The target is the site-specific recombinase XerD from Thermaerobacter subterraneus.

Target sequence: MEAAILRFLKSLEAQGRSASTLKAYRWWLGRYARWCEEAGVDFRKASYQDMERFRDWLVAQGIQPQSRRQTITAVRSFYDFLAREGEVPANPVPRGLR

Starting nanobody, numbered sequentially like the target: QVQLVESGGGLAKPGGSLRLSCVATGTISTEYVSGWYRQAPGKDRELVAEIFFGGIRIYADSVKGRFTISRDDAKNAVYLQMSDLKSEDTAVYYCNIAELDDGSPVPDFDTYWGQGTRVTVSS

A model of the two together, with the target as the first chain:
């Protein structure tokens, strides 16, 4: 998972994203990586239900709505990249997930 | 208040190894980014390695393959294993911890620094 995240962040850097934005994305994707490990989720096979479980886990951790939204946005952008690269068949993050 | 205690610096010969340690105390969760920076005399402080919670690691090109960063969340500790040391690795090494200011419209980090530990690589 780390290698895939680093490739994604490299693509964002090439698009001109700032160093501070990239650091924040590493932080938010760190939440997702930790959750995947703890939940036994293979990120390449994650389902819509897995994304809903991740959102519920963020709520259970006491993470505020703004921070949950930023985290989910980072995960959605990550899966958009993986889908474009052919590493997953489609983005598993529901469009309205909050 | 977050406090950082660095250790493990010292004198090494070229090709040698050192292990730096940084232990954090205070009211922090395990949701932090920690890293090692270094500053040689007359130069700017530069990133050596960073480790995010969740295990994402970043290395400066000059240390890839020689240095390994790791963390032990049970001890709130971050380690830098330095191998194949070179004279250009001579510097004061600083540990830091950064926490994201969560909920801000613009991502921002609260950063805390240690006092530094000196590493000298000399034949």
């Amino acid at each position: 998972m780390e290698a895939a995240i680093l490739r994604f962040l490299k693509s964002l850097e090439a698009q001109g994203r700032s160093a501070s934005t990239l650091k924040a994305y590493r932080w938010w994707l760190g939440r997702y990586a930790r959750w995947c490990e703890e939940a036994g989720v293979d990120f390449r096979k994650a389902s819509y239900q897995d994304m809903e479980r991740f959102r519920d886990w963020l709520v259970a951790q006491g993470i505020q709505p703004q921070s949950r939204r930023q985290t989910i946005t980072a995960v959605r952008s990550f899966y958009d990249f993986l889908a474009r690269e052919g590493e997953v068949p489609a983005n598993p993050v529901p469009r309205g997930l909050r | 208040q977050v406090q950082l205690v660095e250790s493990g610096g010292g004198l090494a010969k070229p090709g040698g190894s050192l292990r730096l340690s940084c232990v954090a105390t205070g009211t922090i969760s395990t949701e932090y980014v920690s890293g090692w920076y270094r500053q040689a005399p007359g130069k700017d402080r530069e990133l050596v390695a960073e480790i995010f919670f969740g295990g994402i690691r970043i290395y400066a090109d000059s240390v890839k393959g020689r240095f390994t960063i790791s963390r032990d969340d049970a001890k709130n500790a971050v380690y830098l294993q330095m191998s194949d040391l070179k004279s250009e690795d001579t510097a004061v090494y600083y540990c830091n911890i950064a926490e994201l200011d969560d909920g801000s419209p613009v991502p921002d980090f609260d950063t805390y620094w240690g006092q530094g530990t000196r590493v000298t690589v000399s034949s």

All structures and binding effects here are computational predictions, not experimental measurements.

## Variant 1

In CDR2, the binder's Ile56 rests against target Ile5 and Arg26. What does Ile56Thr do to binding?

Result: It is predicted to weaken binding relative to the starting design, which remains the reference. Thr56 touches target Glu2 and Leu6 instead, and is probably too small and polar to replace isoleucine's packing.

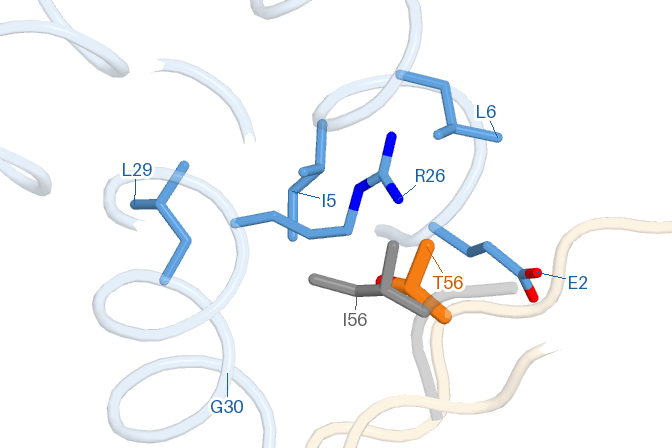
Ile56Thr near target Glu2, Ile5, Leu6 and Arg26, with the old side chain gray, the new one orange and target residues blue. Throughout, dashed lines are the polar contacts of just the one model drawn; the text goes by what most predictions agree on, which may be fewer bonds.

## Variant 2

CDR2's Arg57 holds target Glu2 through a salt bridge and a backbone hydrogen bond. Evaluate Arg57Thr: better binder, worse binder, or equivalent?

Result: A worse binder, as modelled. Threonine keeps the backbone bond and adds another hydrogen bond to Glu2, but this apparently cannot replace the charge pair.

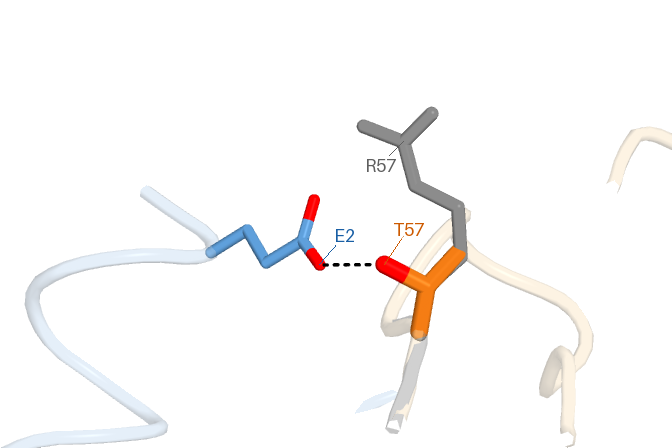
Arg57Thr beside target Glu2.

## Variant 3

In CDR1, Thr30 hydrogen-bonds to target Arg34, and Val33 grazes target Lys23 and Trp27; CDR2's Ile56 meets target Ile5 and Arg26. Were the binder to carry Thr30Ser/Val33Phe/Ile56Leu, how would it fare?

Result: Likely far worse than the reference, with no reliable complex predicted. A ring at 33 may crowd the interface, but no substitution can be blamed individually.

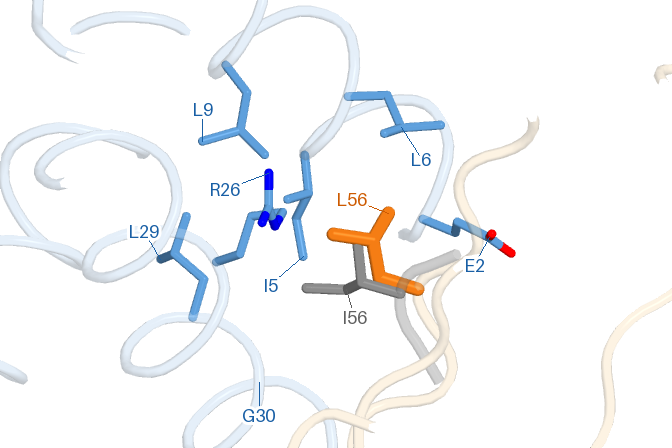
Ile56Leu among target Glu2, Ile5, Leu6 and Arg26.

## Variant 4

CDR2's Phe52 lies against target Lys23, Arg26 and Trp27, while Ser34 (CDR1) and Val106 (CDR3) make no lasting contact. What does Ser34Ala/Phe52Leu/Val106Asp do to binding?

Result: Predicted binding weakens. Leu52 reaches only Arg26, the binder's Glu50 loses its salt bridge to Lys23, and positions 34 and 106 still make no lasting contact. Losing the ring is a plausible cause, though it is not tested alone.

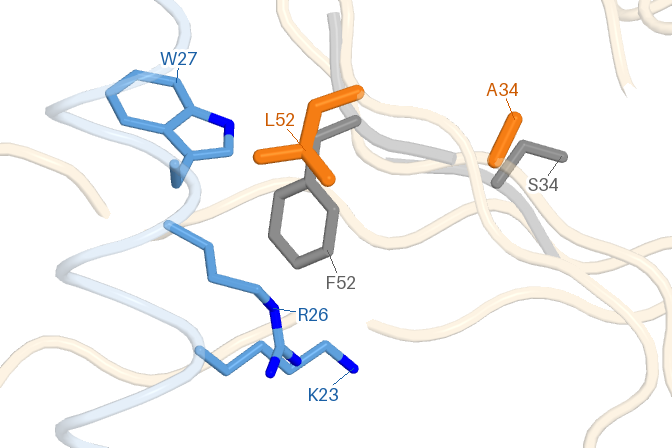
Phe52Leu and Ser34Ala, with target Lys23, Arg26 and Trp27.

## Variant 5

CDR2's Phe53 covers target Trp27, Gly30, Arg31 and Arg34, and Ile56 meets target Ile5 and Arg26. CDR3's Phe109 touches target Lys23, Ala24 and Trp27. Evaluate Phe53Trp/Ile56Trp/Phe109Val: better, worse, or equivalent?

Result: A far worse binder in the prediction, which finds no dependable placement. The tryptophans may be too bulky, or valine too small; their effects cannot be separated.

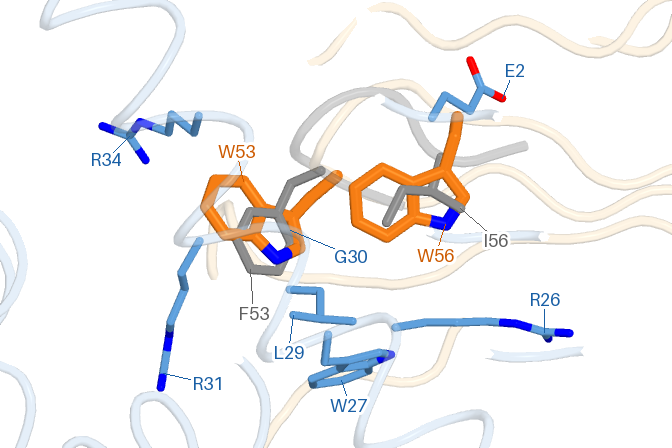
Ile56Trp and Phe53Trp near target Arg26, Trp27, Gly30 and Arg34.

## Variant 6

CDR3's Pro107 sits against target Ala24 and Trp28. How would the binder fare with Pro107Val?

Result: Likely on par with the reference, so proline stays. Valine keeps Ala24 but loses Trp28, suggesting that another compact, nonpolar side chain can serve here.

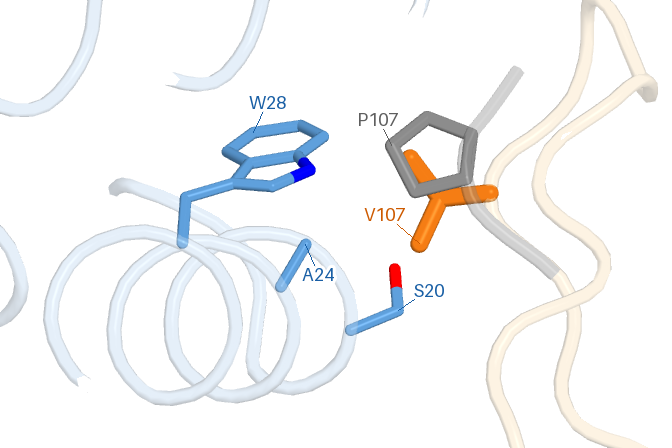
Pro107Val with target Ser20, Ala24 and Trp28.

## Variant 7

CDR2's Glu50 forms a salt bridge with target Lys23. What does Glu50Tyr do to binding?

Result: It weakens binding in the model. Tyrosine finds no steady partner, binder Phe52 loses Lys23, and binder Thr30 loses its bond to target Arg34. The charge pair may help seat neighboring residues.

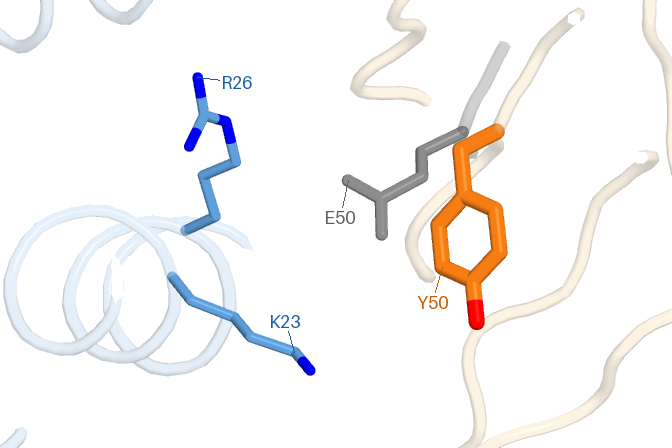
Glu50Tyr near target Lys23 and Arg26.

## Variant 8

The binder's Phe52 contacts target Lys23, Arg26 and Trp27. Evaluate Phe52Tyr: better, worse, or equivalent?

Result: A better binder by prediction, and the new reference. Tyrosine touches the same residues, so the contacts do not explain the gain. Its hydroxyl may suit the charged surroundings while the ring preserves the packing.

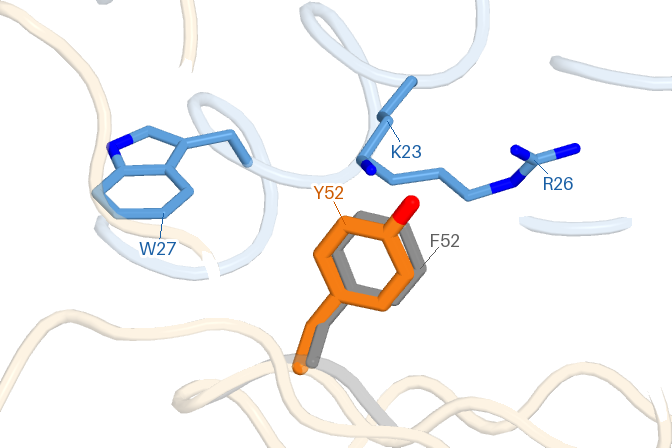
Phe52Tyr against target Lys23, Arg26 and Trp27.

## Variant 9

The binder's Phe53 spans target Trp27, Gly30, Arg31 and Arg34. Were it changed by Phe53Leu, how would the binder fare?

Result: Likely better than the reference, so Leu53 is carried forward with Tyr52. Leucine keeps the same partners and binder Pro107 gains Trp27, although binder Ile56 and Asp102 each give up a contact. A smaller side chain may settle more easily against the helix at Gly30.

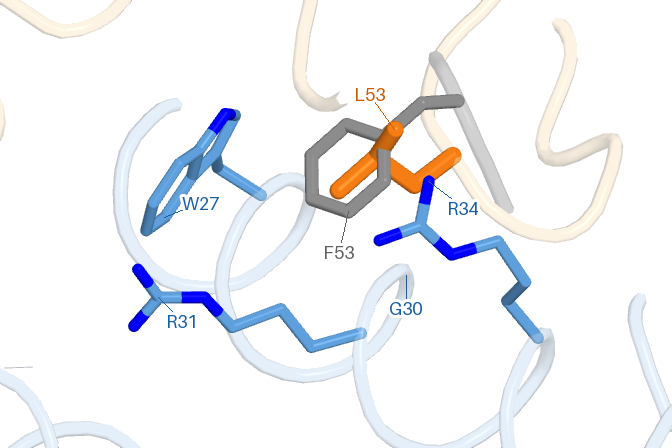
Phe53Leu against target Trp27, Gly30, Arg31 and Arg34.

## Variant 10

The binder's Val33 brushes target Trp27, CDR2's Ile58 leans on target Arg26, and CDR3's Leu100 rests on Trp27. What does Val33Ala/Ile58Phe/Leu100Tyr do to binding?

Result: It is predicted to strengthen binding, and all three substitutions join the reference. Ala33 settles onto Trp27, and Phe58 keeps Arg26. Tyr100 lies against Trp27 and target Arg31 and hydrogen-bonds to the Trp27 backbone, while binder Pro105 gains target Gln66. A closer fit around Trp27 may explain the gain, but the credit belongs to the set.

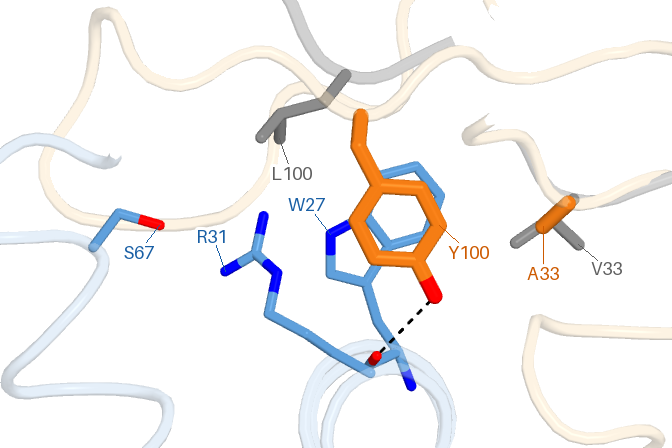
Leu100Tyr and Val33Ala with target Trp27, Arg31 and Ser67.

## Variant 11

CDR3's Asp102 now only skims target Gln64. Evaluate Asp102Glu: better, worse, or equivalent?

Result: Equivalent, as computed, so aspartate stays. The longer glutamate forms a salt bridge with target Arg31, hydrogen-bonds to Ser67 and touches Ile63, while binder Pro105 loses Gln66. Added contacts need not improve a prediction.

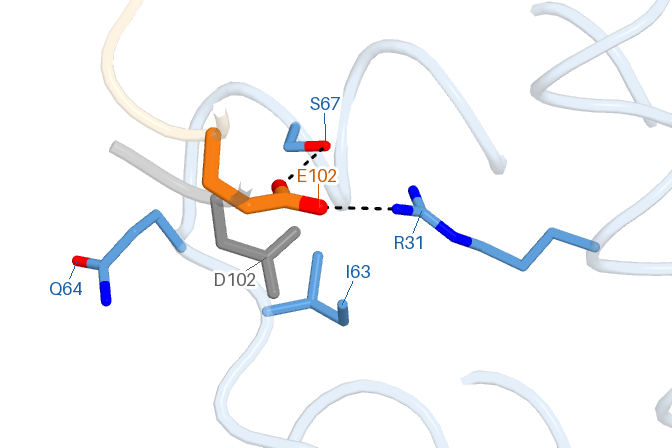
Asp102Glu among target Arg31, Ile63, Gln64 and Ser67.

## Variant 12

The binder's Ala33 contacts target Trp27, Pro107 contacts both Trp27 and Trp28, and CDR3's Asp108 grazes Trp27. How would the binder fare with Ala33Gly/Pro107Phe/Asp108Ile?

Result: Likely far worse than the reference. Gly33 hardly reaches Trp27, and neither Phe107 nor Ile108 holds a contact. Lost packing on the tryptophans probably matters, though the substitutions cannot be judged separately.

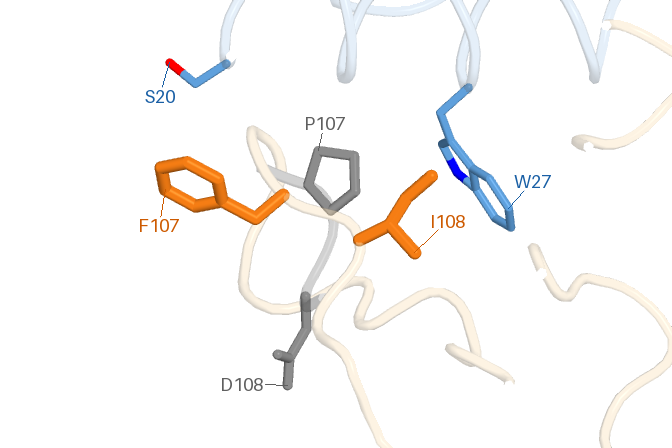
Pro107Phe and Asp108Ile near target Ser20 and Trp27, with the old binder overlaid on the new pose.

## Variant 13

The binder's Pro107 nestles against target Trp27 and Trp28. What does Pro107Ser do to binding?

Result: It is expected to weaken binding. Serine makes no lasting contact, and binder Pro105 loses target Gln66. Since valine was tolerated in an earlier background, the cost probably reflects lost nonpolar surface more than lost proline rigidity.

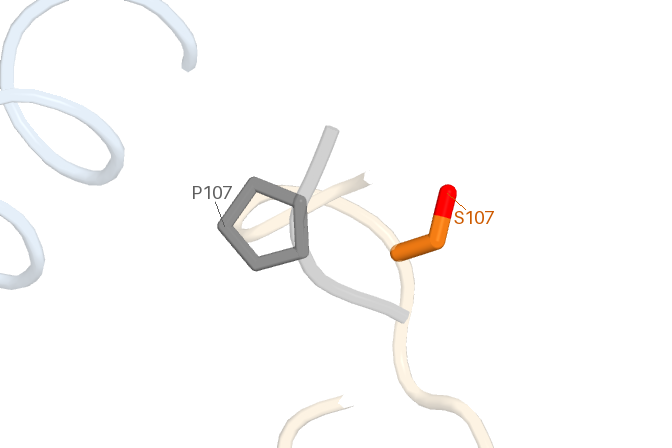
Pro107Ser, with the old binder overlaid on the new pose.

## Variant 14

The binder's Tyr52 meets target Lys23, Arg26 and Trp27; Leu53 meets target Gly30, Arg31 and Arg34; and Pro107 meets target Trp27 and Trp28. Evaluate Tyr52Phe/Leu53Ile/Pro107Met: better, worse, or equivalent?

Result: A far worse binder, by prediction. Phe52 keeps its partners, Ile53 loses Arg34, and Met107 trades Trp28 for Ala24. Undoing the favorable tyrosine and altering the fit at 53 and 107 could each contribute.

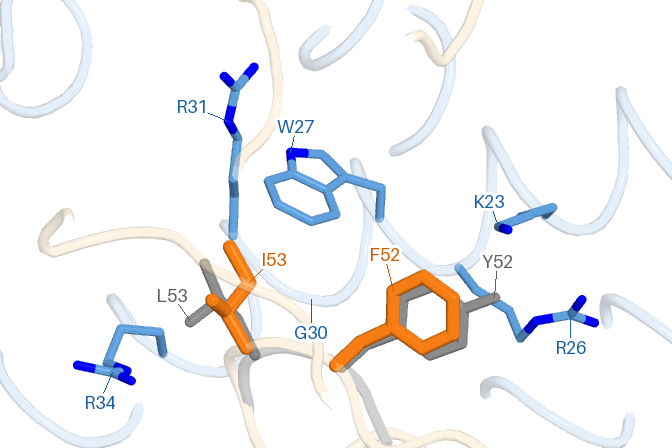
Leu53Ile and Tyr52Phe along target Lys23, Arg26, Trp27, Arg31 and Arg34.

## Variant 15

The binder's Glu50 still pairs with target Lys23. Were the binder to carry Glu50Lys, how would it fare?

Result: Likely far worse than the reference; no trustworthy bound arrangement emerges. Lysine removes the salt bridge and presumably faces repulsion from Lys23 and nearby target Arg26.

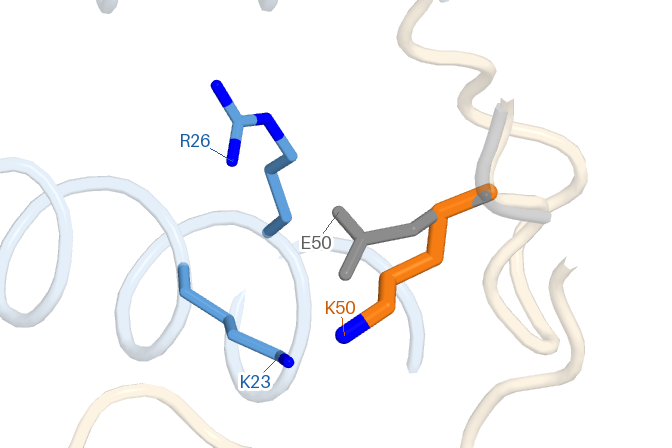
Glu50Lys near target Lys23 and Arg26, with the variant overlaid on the earlier design's pose.

## Variant 16

The binder's Ile56 touches target Glu2, Ile5 and Arg26, Arg57 pairs with Glu2, and CDR3's Gly103 has no steady partner. What does Ile56Leu/Arg57Ala/Gly103Asp do to binding?

Result: Modelled binding weakens. Leu56 exchanges Arg26 for target Gly30 and Ala33, Ala57 keeps only the backbone bond to Glu2, and Asp103 brushes target Gln64. Binder Glu50 also loses Lys23. The missing salt bridges may outweigh the new packing, consistent with variants 2 and 7.

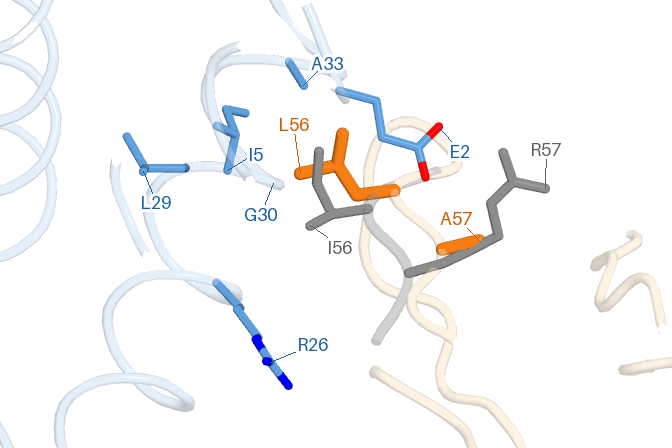
Ile56Leu and Arg57Ala near target Glu2, Ile5, Arg26, Gly30 and Ala33.

## Variant 17

The binder's Leu53 lies on target Gly30, Arg31 and Arg34. Evaluate Leu53Phe: better, worse, or equivalent?

Result: A far worse binder in the model. Phenylalanine keeps both arginines but loses Gly30, and binder Thr30 loses its backbone bond to Arg34. As variant 9 suggested, the ring seems to fit this stretch of helix less well than leucine.

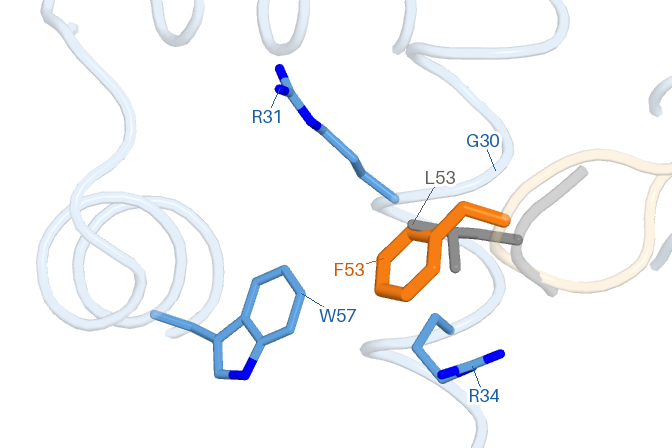
Leu53Phe with target Gly30, Arg31, Arg34 and Trp57.

## What the predictions favor

The best design is variant 10, carrying Val33Ala/Phe52Tyr/Phe53Leu/Ile58Phe/Leu100Tyr. It is predicted to bind far better than the starting nanobody, with a confidently modelled interface.

Final sequence: QVQLVESGGGLAKPGGSLRLSCVATGTISTEYASGWYRQAPGKDRELVAEIYLGGIRFYADSVKGRFTISRDDAKNAVYLQMSDLKSEDTAVYYCNIAEYDDGSPVPDFDTYWGQGTRVTVSS

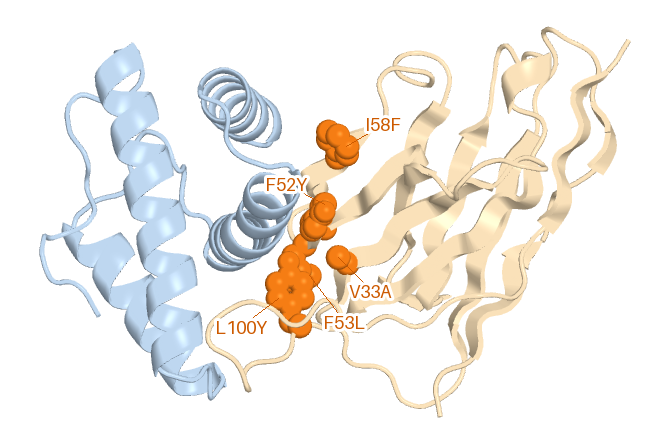
The final complex, with the target pale blue, the binder pale orange and side chains that differ from the start as orange spheres.

The interface centers on the target's helical face from Lys23 to Arg34, especially Trp27. The predictions favor tyrosine at binder position 52, leucine at 53, and a compact, nonpolar residue such as proline at 107. Ala33, Phe58 and Tyr100 are favored as a group, packing on target Trp27, Arg26 and Arg31. Around this core, the models prefer an acidic residue at 50 facing target Lys23, arginine at 57 facing target Glu2, and isoleucine over threonine at 56. Position 102 accepts either aspartate or glutamate.

The predictions argue against removing either of those salt bridges, returning to phenylalanine at 53, placing serine at 107 and, especially, putting a positive charge at 50.